# Review of nanobody variants against an Actinomycetes nitroreductase

Target, a nitroreductase from Actinomycetes: MTVADAAGTIPAVLPVTGTVDLQTTGRRTGHQRWVEIWFVYVDGQLVVTGTPGARNWLANLRSTPEARVRFRDPLREVAVVARLVKDPAERRRLVPLIWEAQPWYAEQPFSMEDWVADAPLVVLTGTDHG

Starting nanobody, numbered sequentially along the chain: EVQLVESGGGVVQPGGSLRLSCAASGFKLSHRLVAWYRQAAGIERELIASIDFFGTIKYVDSVKGRFTISRDNSENTMYLQMNSLRAEDTGLYYCARLDVITRLPLYWGQGTLVTVSS

The two are predicted to dock like this:
């Protein structure tokens, strides 16, 4: 165990939304990839999402759910595991909360039902070793 | 800028009908939790009907069967059809956009007056 692994935990206090860097493993190459993305903190969970449609980072997480999140303030890198939210009831519960947390999502030309059906929706959980 | 503008209020006899409109701007009405409130003289505003982003509609008991909330997404407008009006329905009617979590009003319109009298 390295000091970096032991030090990384999800901050105890988060704003309802913010910018992070997400590291995924490229499904074809196996190389680490960083993408700038918003998080939302809703229902006690760290969530990454986007408008309906395909995303490289989503495909990567589907293949390799182990990932890292880099928070920028305070600067902190955390090992996480991705859970893709597939259950329609859970998706219907989360999307309205996501829209409230980040209004920009609600202003896009997609209906609530489009988001429930097709939006990328991923819960990120910190790993035990940090 | 978020705005809500009510219209359609007026004077009507008991048993009559009236349709209120709420034109929304600055947000997509179909994407938010929106509601009608009413305020009789000397009392606080009362929630009477709501419709959410899934189309789920709720009414208070005193208006069930008499009032119908609806919306036209192409016009970004919400309606309240009021039938079988009674004297106790007299008041100012407001449309509002509510917070999803607290279910408390975030934005209000200016109100439109409904008077039910002989």

All structures and binding effects described here are computed predictions, and none is an experimental measurement.

## Design 1: F53S/D99P/L106I

For binding to the target, F53S/D99P/L106I is predicted to be beneficial. In CDR3, D99P removes a negative charge beside the target's E100, and the backbones of binder V100 and I101 gain hydrogen bonds to that glutamate. V100 also picks up target L97, although binder R32 loses its salt bridge to E100. In CDR2, S53 only grazes target P96 and M112, which F53 covers, while I106 in CDR3 makes no lasting contact. Relief of charge repulsion plausibly outweighs the lost packing, but no mutation is isolated. This design becomes the incumbent.

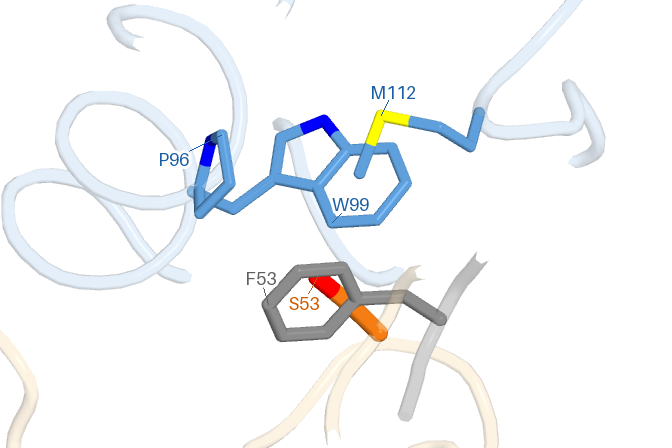
F53S beside target P96, W99 and M112, with the old side chain in gray, the new one in orange and target residues in blue. Throughout, dashed lines are the polar contacts of just the one model drawn; only those that persist from model to model count as bonds in the text.

## Design 2: P99S

The P99S form of the binder is predicted to grip the target more tightly. Proline merely brushes target E100, whereas serine hydrogen-bonds to it. A small hydroxyl donor seems well suited to this carboxylate, even though other contacts lapse, including the bond from the binder's I101 backbone to E100. S99 is carried forward.

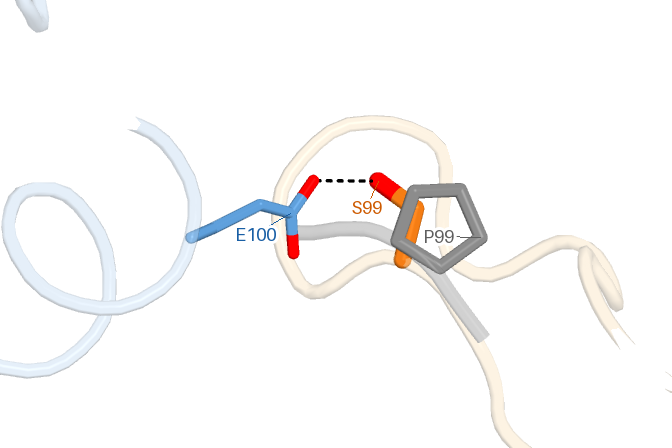
P99S beside target E100.

## Design 3: R32W/V100M/I101F

R32W/V100M/I101F is expected to render the binder far less potent at binding than the incumbent. In CDR1, W32 lies against target W99, E100, P103 and A106, but replaces the salt bridge to target E107 with a hydrogen bond. M100 keeps target P96 while ceding L97 to the binder's F101. The larger side chains may fit poorly together, though the contacts single out no cause. The incumbent stays.

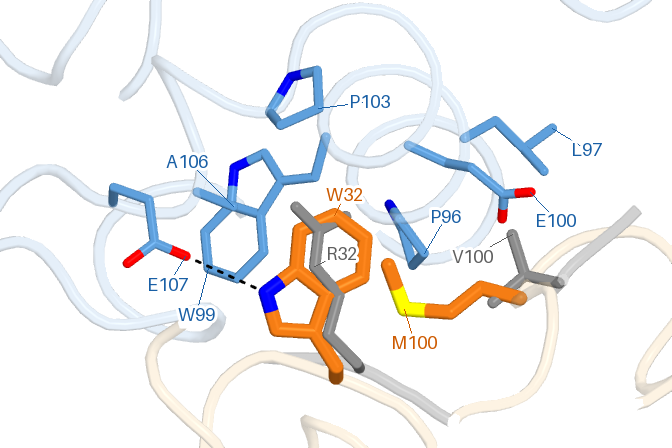
R32W and V100M with target P96, L97, W99, E100 and E107.

## Design 4: R32G/F54I/S99M

R32G/F54I/S99M is modelled as severely detrimental to binding, and no reliable pose emerges. The mutations remove the arginine that pairs with target E107, the ring resting on target R92, P96 and M112, and the hydroxyl that bonds to target E100. Any of these losses could contribute.

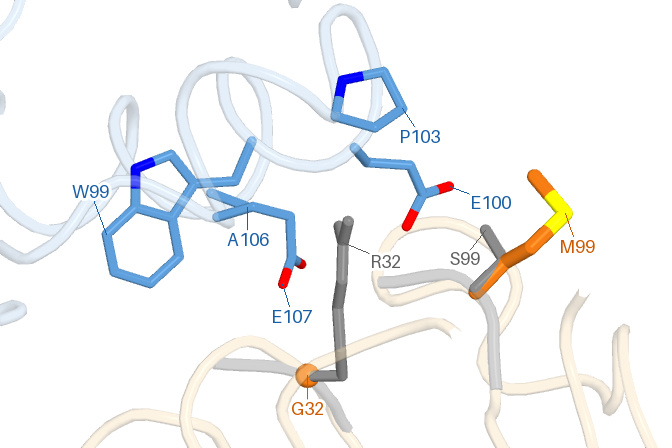
S99M and R32G laid onto the earlier design's pose, near target W99, E100 and E107.

## Design 5: F27K/H31L/F54D

The F27K/H31L/F54D form is computed to hold the target much less tightly. The binder adopts a different pose, in which none of the new residues keeps a stable contact. In the incumbent, H31 leans on target W99 and hydrogen-bonds to the backbone of target A106, a bond that leucine's side chain cannot make. F54D puts a charge where a ring meets largely nonpolar surface, which probably adds to the cost.

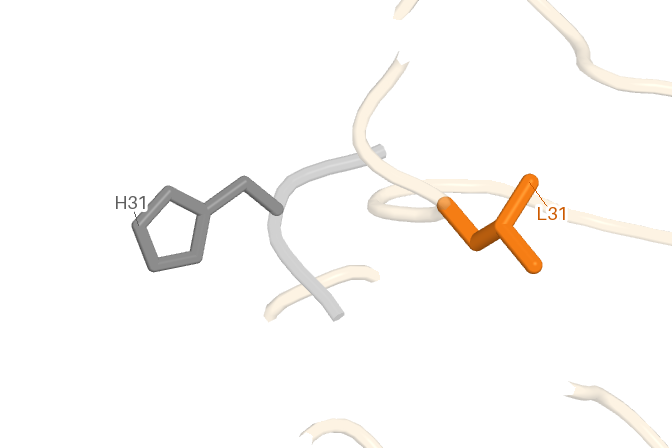
H31L, with the old binder laid onto the new pose and no target residue close enough to draw.

## Design 6: K28T/V34M/S53M

K28T/V34M/S53M is predicted to make the binder more potent at binding than the incumbent. In CDR1, T28 keeps the backbone hydrogen bond to target E107 and adds one from its side chain, giving up lysine's bond to the target's Q108 backbone. M53 restores nonpolar packing against target P96 and M112, while position 34 has no persistent contact before or after. Positions 28 and 53 are the likelier contributors, but their effects cannot be separated. All three mutations enter the incumbent.

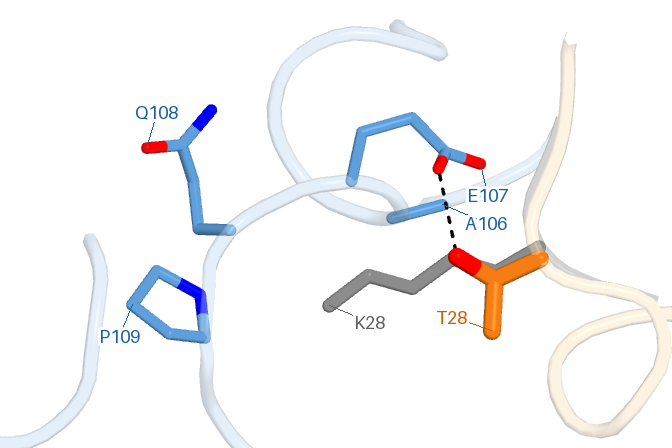
K28T with target A106, E107, Q108 and P109.

## Design 7: R32K

For binding to the target, R32K is predicted to be strongly detrimental. Lysine keeps the positive charge but loses the salt bridge, only skimming target A106 and E107. Charge alone therefore seems insufficient here, and arginine's longer reach and hydrogen-bonding geometry probably matter. R32 is retained.

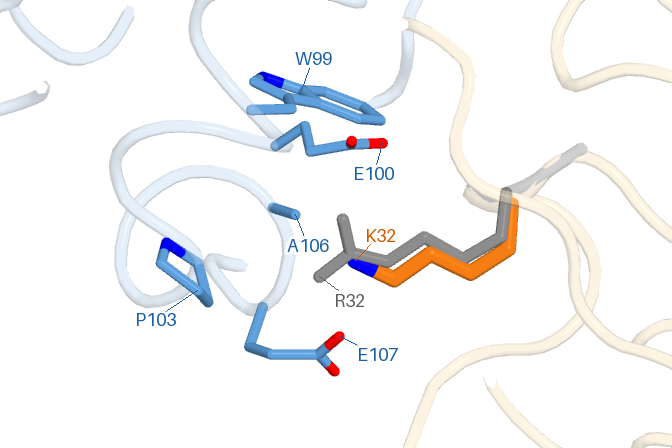
R32K with target W99, E100, P103, A106 and E107.

## Design 8: H31F/R32H/F54N

The H31F/R32H/F54N form is expected to grip the target far less tightly, and it cannot be placed with confidence. Phenylalanine lacks the polar group that H31 offers the target's A106 backbone. Histidine at 32 is shorter than arginine and mostly uncharged, and N54 supplies little nonpolar surface for target P96 and M112. CDR1 and CDR2 are probably weakened together.

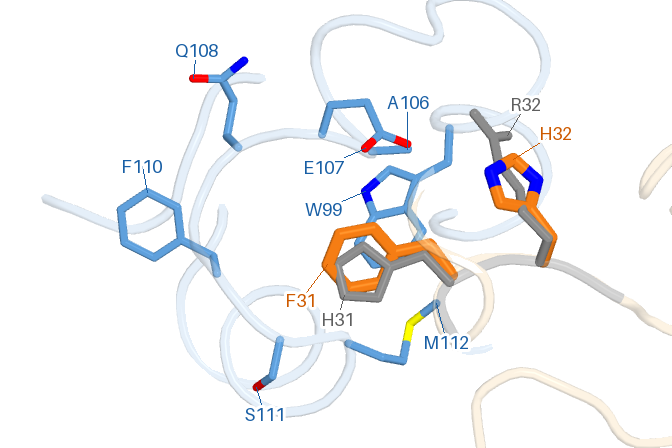
R32H and H31F laid onto the earlier design's pose, near target W99, A106 and E107.

## Design 9: R32H/F54W/R103Y

Relative to the incumbent, R32H/F54W/R103Y leaves the binder with far lower predicted binding potency. H32 makes a hydrogen bond to target E107 in place of the salt bridge. W54 keeps the phenylalanine's partners and extends to target E113 and V116, while binder position 103 stays out of steady contact. The lost salt bridge is a candidate cause, but the wider footprint of W54 cannot be assumed harmless.

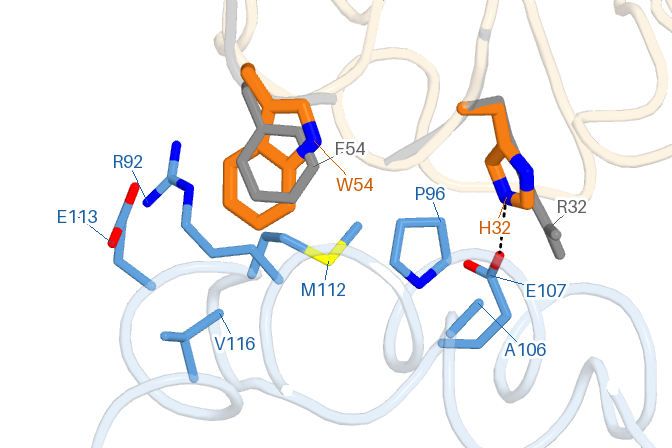
F54W and R32H with target R92, P96, E107, M112, E113 and V116.

## Design 10: T28K/S99T/I101R

T28K/S99T/I101R is computed to be detrimental to binding. K28 gives up the side-chain hydrogen bond to target E107, and T99, despite its hydroxyl, loses the one to target E100. R101 bonds to E100 through its backbone instead of resting against it as isoleucine does. Neither added positive charge forms a salt bridge, so the lost bonds may go uncompensated.

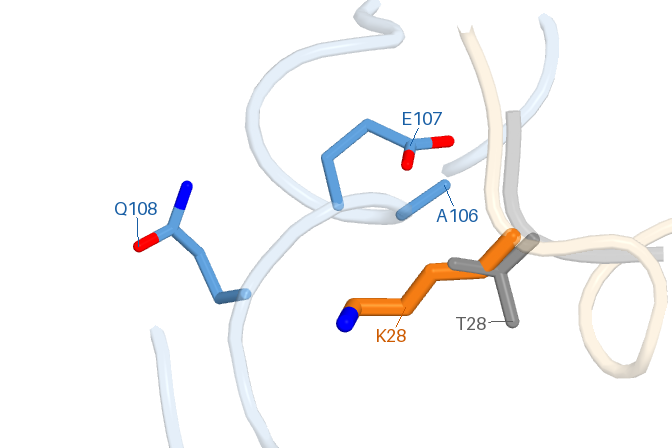
T28K with target A106, E107 and Q108.

## Design 11: F27L

The F27L form is predicted to grip the target less tightly. Either residue at this CDR1 position hardly reaches target E107, and the differences appear in CDR3. Binder S99 and V100 lose their hydrogen bonds to target E100, and V100 leaves target L97, although binder R97 gains a salt bridge to E100. F27 may help position the loops indirectly, and it stays in the incumbent.

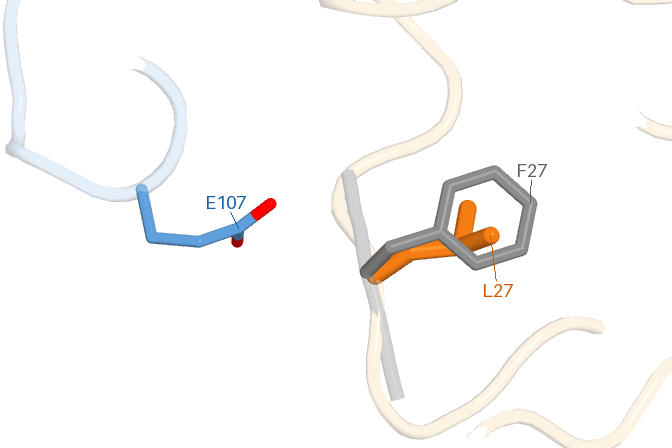
F27L beside target E107.

## Design 12: I106Q

I106Q is expected to leave the binder about as potent at binding as the incumbent. Isoleucine has no lasting target contact, and glutamine only brushes target E100, consistent with a position at the margin of the interface. The mutation is not carried forward.

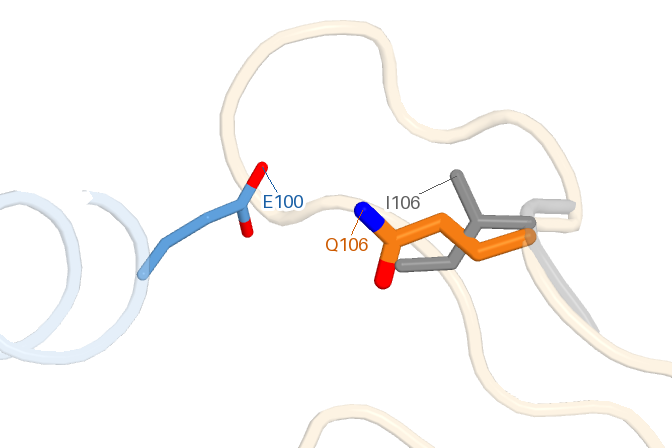
I106Q beside target E100.

## Design 13: H31A/F54S/I101T

For binding, H31A/F54S/I101T is predicted to be highly detrimental, with no dependable pose. Each CDR loses side-chain bulk that meets the target: H31 at W99, F54 at R92, P96 and M112, and I101 at E100. The smaller replacements probably bury too little surface.

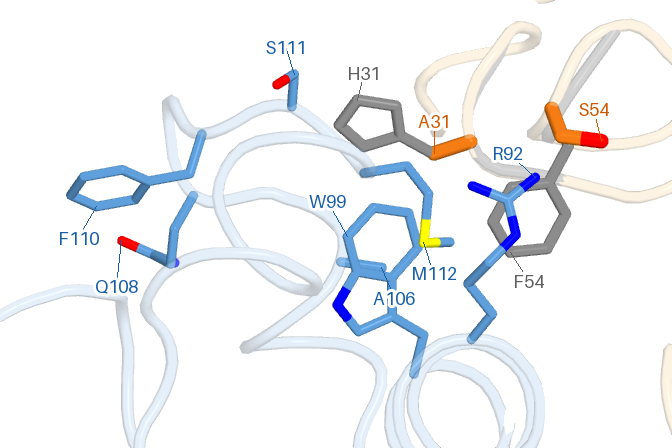
F54S and H31A laid onto the earlier design's pose, near target R92, W99, A106 and M112.

## Design 14: R32Y

The R32Y form is modelled as gripping the target about as tightly as the incumbent. Tyrosine exchanges the salt bridge for a hydrogen bond to target E107 and settles against target A106. Set beside R32K, this suggests that engaging E107 matters more than carrying a charge, with ring packing perhaps making up the difference. The incumbent keeps R32.

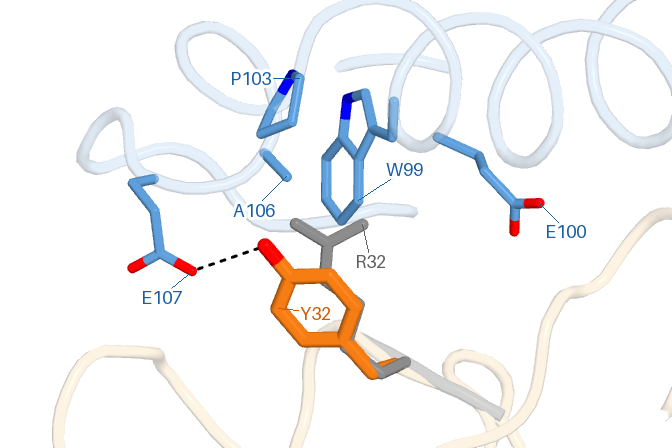
R32Y with target W99, E100, P103, A106 and E107.

## Design 15: H31I/R32L/S99Y

H31I/R32L/S99Y is predicted to render the binder much less potent at binding, and its placement is uncertain. The aliphatic side chains at 31 and 32 cannot reproduce the polar bonds to target A106 and E107. Tyrosine may also be too large for the space that serine occupies beside target E100.

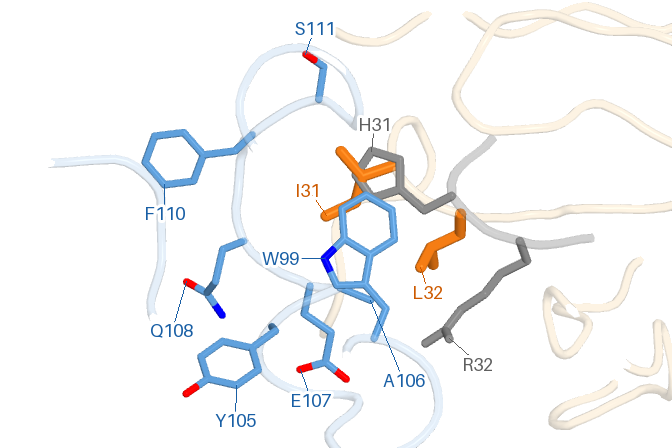
H31I and R32L with target W99, Y105, A106 and E107.

## Design 16: H31T/V100K/I101Y

The computed effect of H31T/V100K/I101Y on binding is sharply detrimental. V100K brings a charge to a position that rests on the target's nonpolar P96 and L97. H31T removes the ring lying against target W99, and I101Y adds bulk near target E100. Without a trustworthy pose, these remain possible explanations.

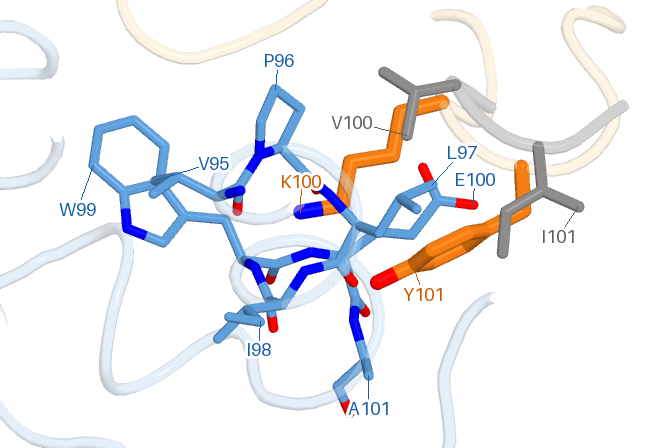
I101Y and V100K laid onto the earlier design's pose, near target P96, L97 and E100.

## Design 17: F27K/S99K/I101K

The F27K/S99K/I101K form is expected to hold the target far more loosely, and it yields no convincing pose. Lysines might seem to complement target E100 and E107, but they replace the binder's short S99 hydrogen bond, its I101 packing and its F27 ring. Opposite charge apparently cannot substitute for that fit.

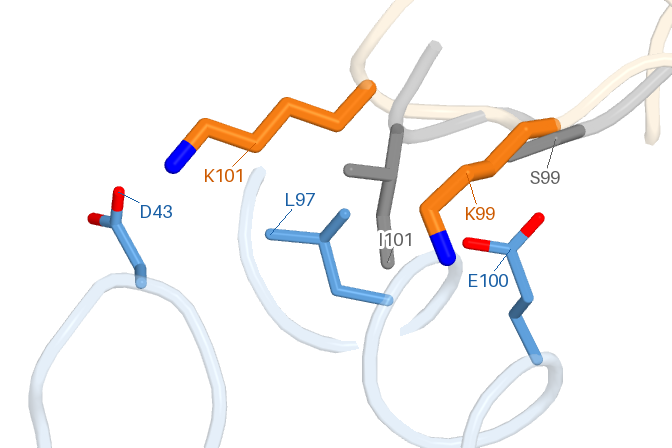
I101K and S99K with target D43, L97 and E100.

## Design 18: H31F/R32G/I101A

H31F/R32G/I101A is predicted to leave the binder far less potent at binding than the incumbent, with its pose unresolved. The CDR1 side chains that bond to target A106 and E107 are gone, and alanine at 101 offers less surface to target E100. Glycine may also loosen CDR1. The incumbent stands.

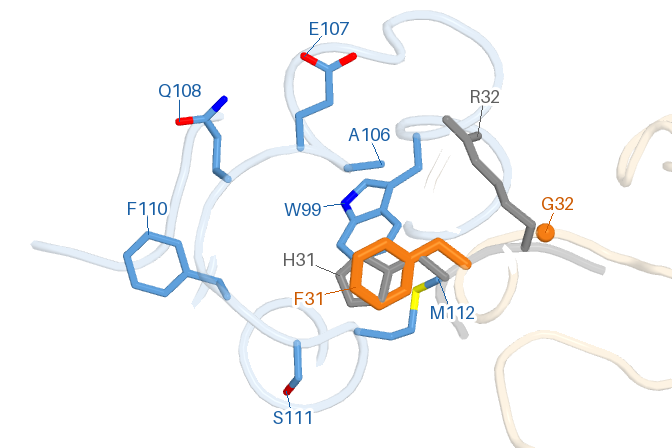
H31F and R32G with target W99, A106, E107 and M112.

## The final design

Design 6 is the best overall, differing from the start by K28T/V34M/F53M/D99S/L106I. Its predicted binding is far better than the start's, and its interface is modelled with confidence.

Final sequence: EVQLVESGGGVVQPGGSLRLSCAASGFTLSHRLMAWYRQAAGIERELIASIDMFGTIKYVDSVKGRFTISRDNSENTMYLQMNSLRAEDTGLYYCARLSVITRLPIYWGQGTLVTVSS

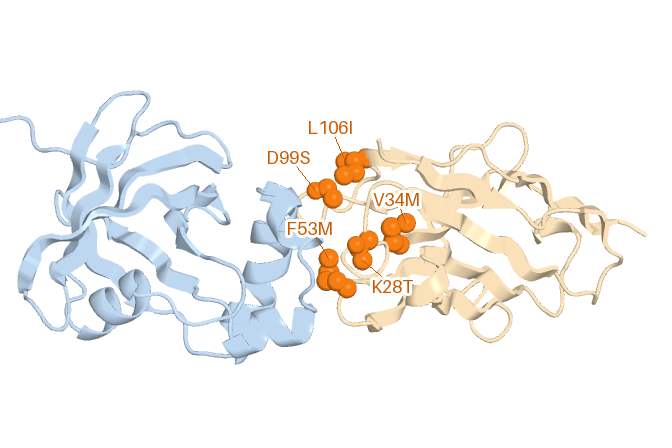
The final complex, with the target in pale blue, the binder in pale orange and side chains that differ from the start as orange spheres.

## What this target wants from a binder

The predictions favor well-placed polar partners for the target's helical glutamates, E100 and E107. At E100, this means a small hydroxyl at binder position 99, supported by the V100 backbone and I101 packing. At E107, it means T28 together with a long donor at 32, where arginine and tyrosine serve about equally. Nearby, binder H31 combines a ring against target W99 with a bond to the A106 backbone.

They also favor nonpolar cover around target P96, with binder M53 and F54 extending to M112 and binder V100 to L97. Every design that replaces H31, F54 or V100 fares far worse, although none changes these residues alone.

The predictions argue against lysine at binder position 32 and leucine in place of F27. Less directly, they argue against an acid or a bulky residue at 99, and against adding positive charges at 99 to 101 simply because a target glutamate lies close by.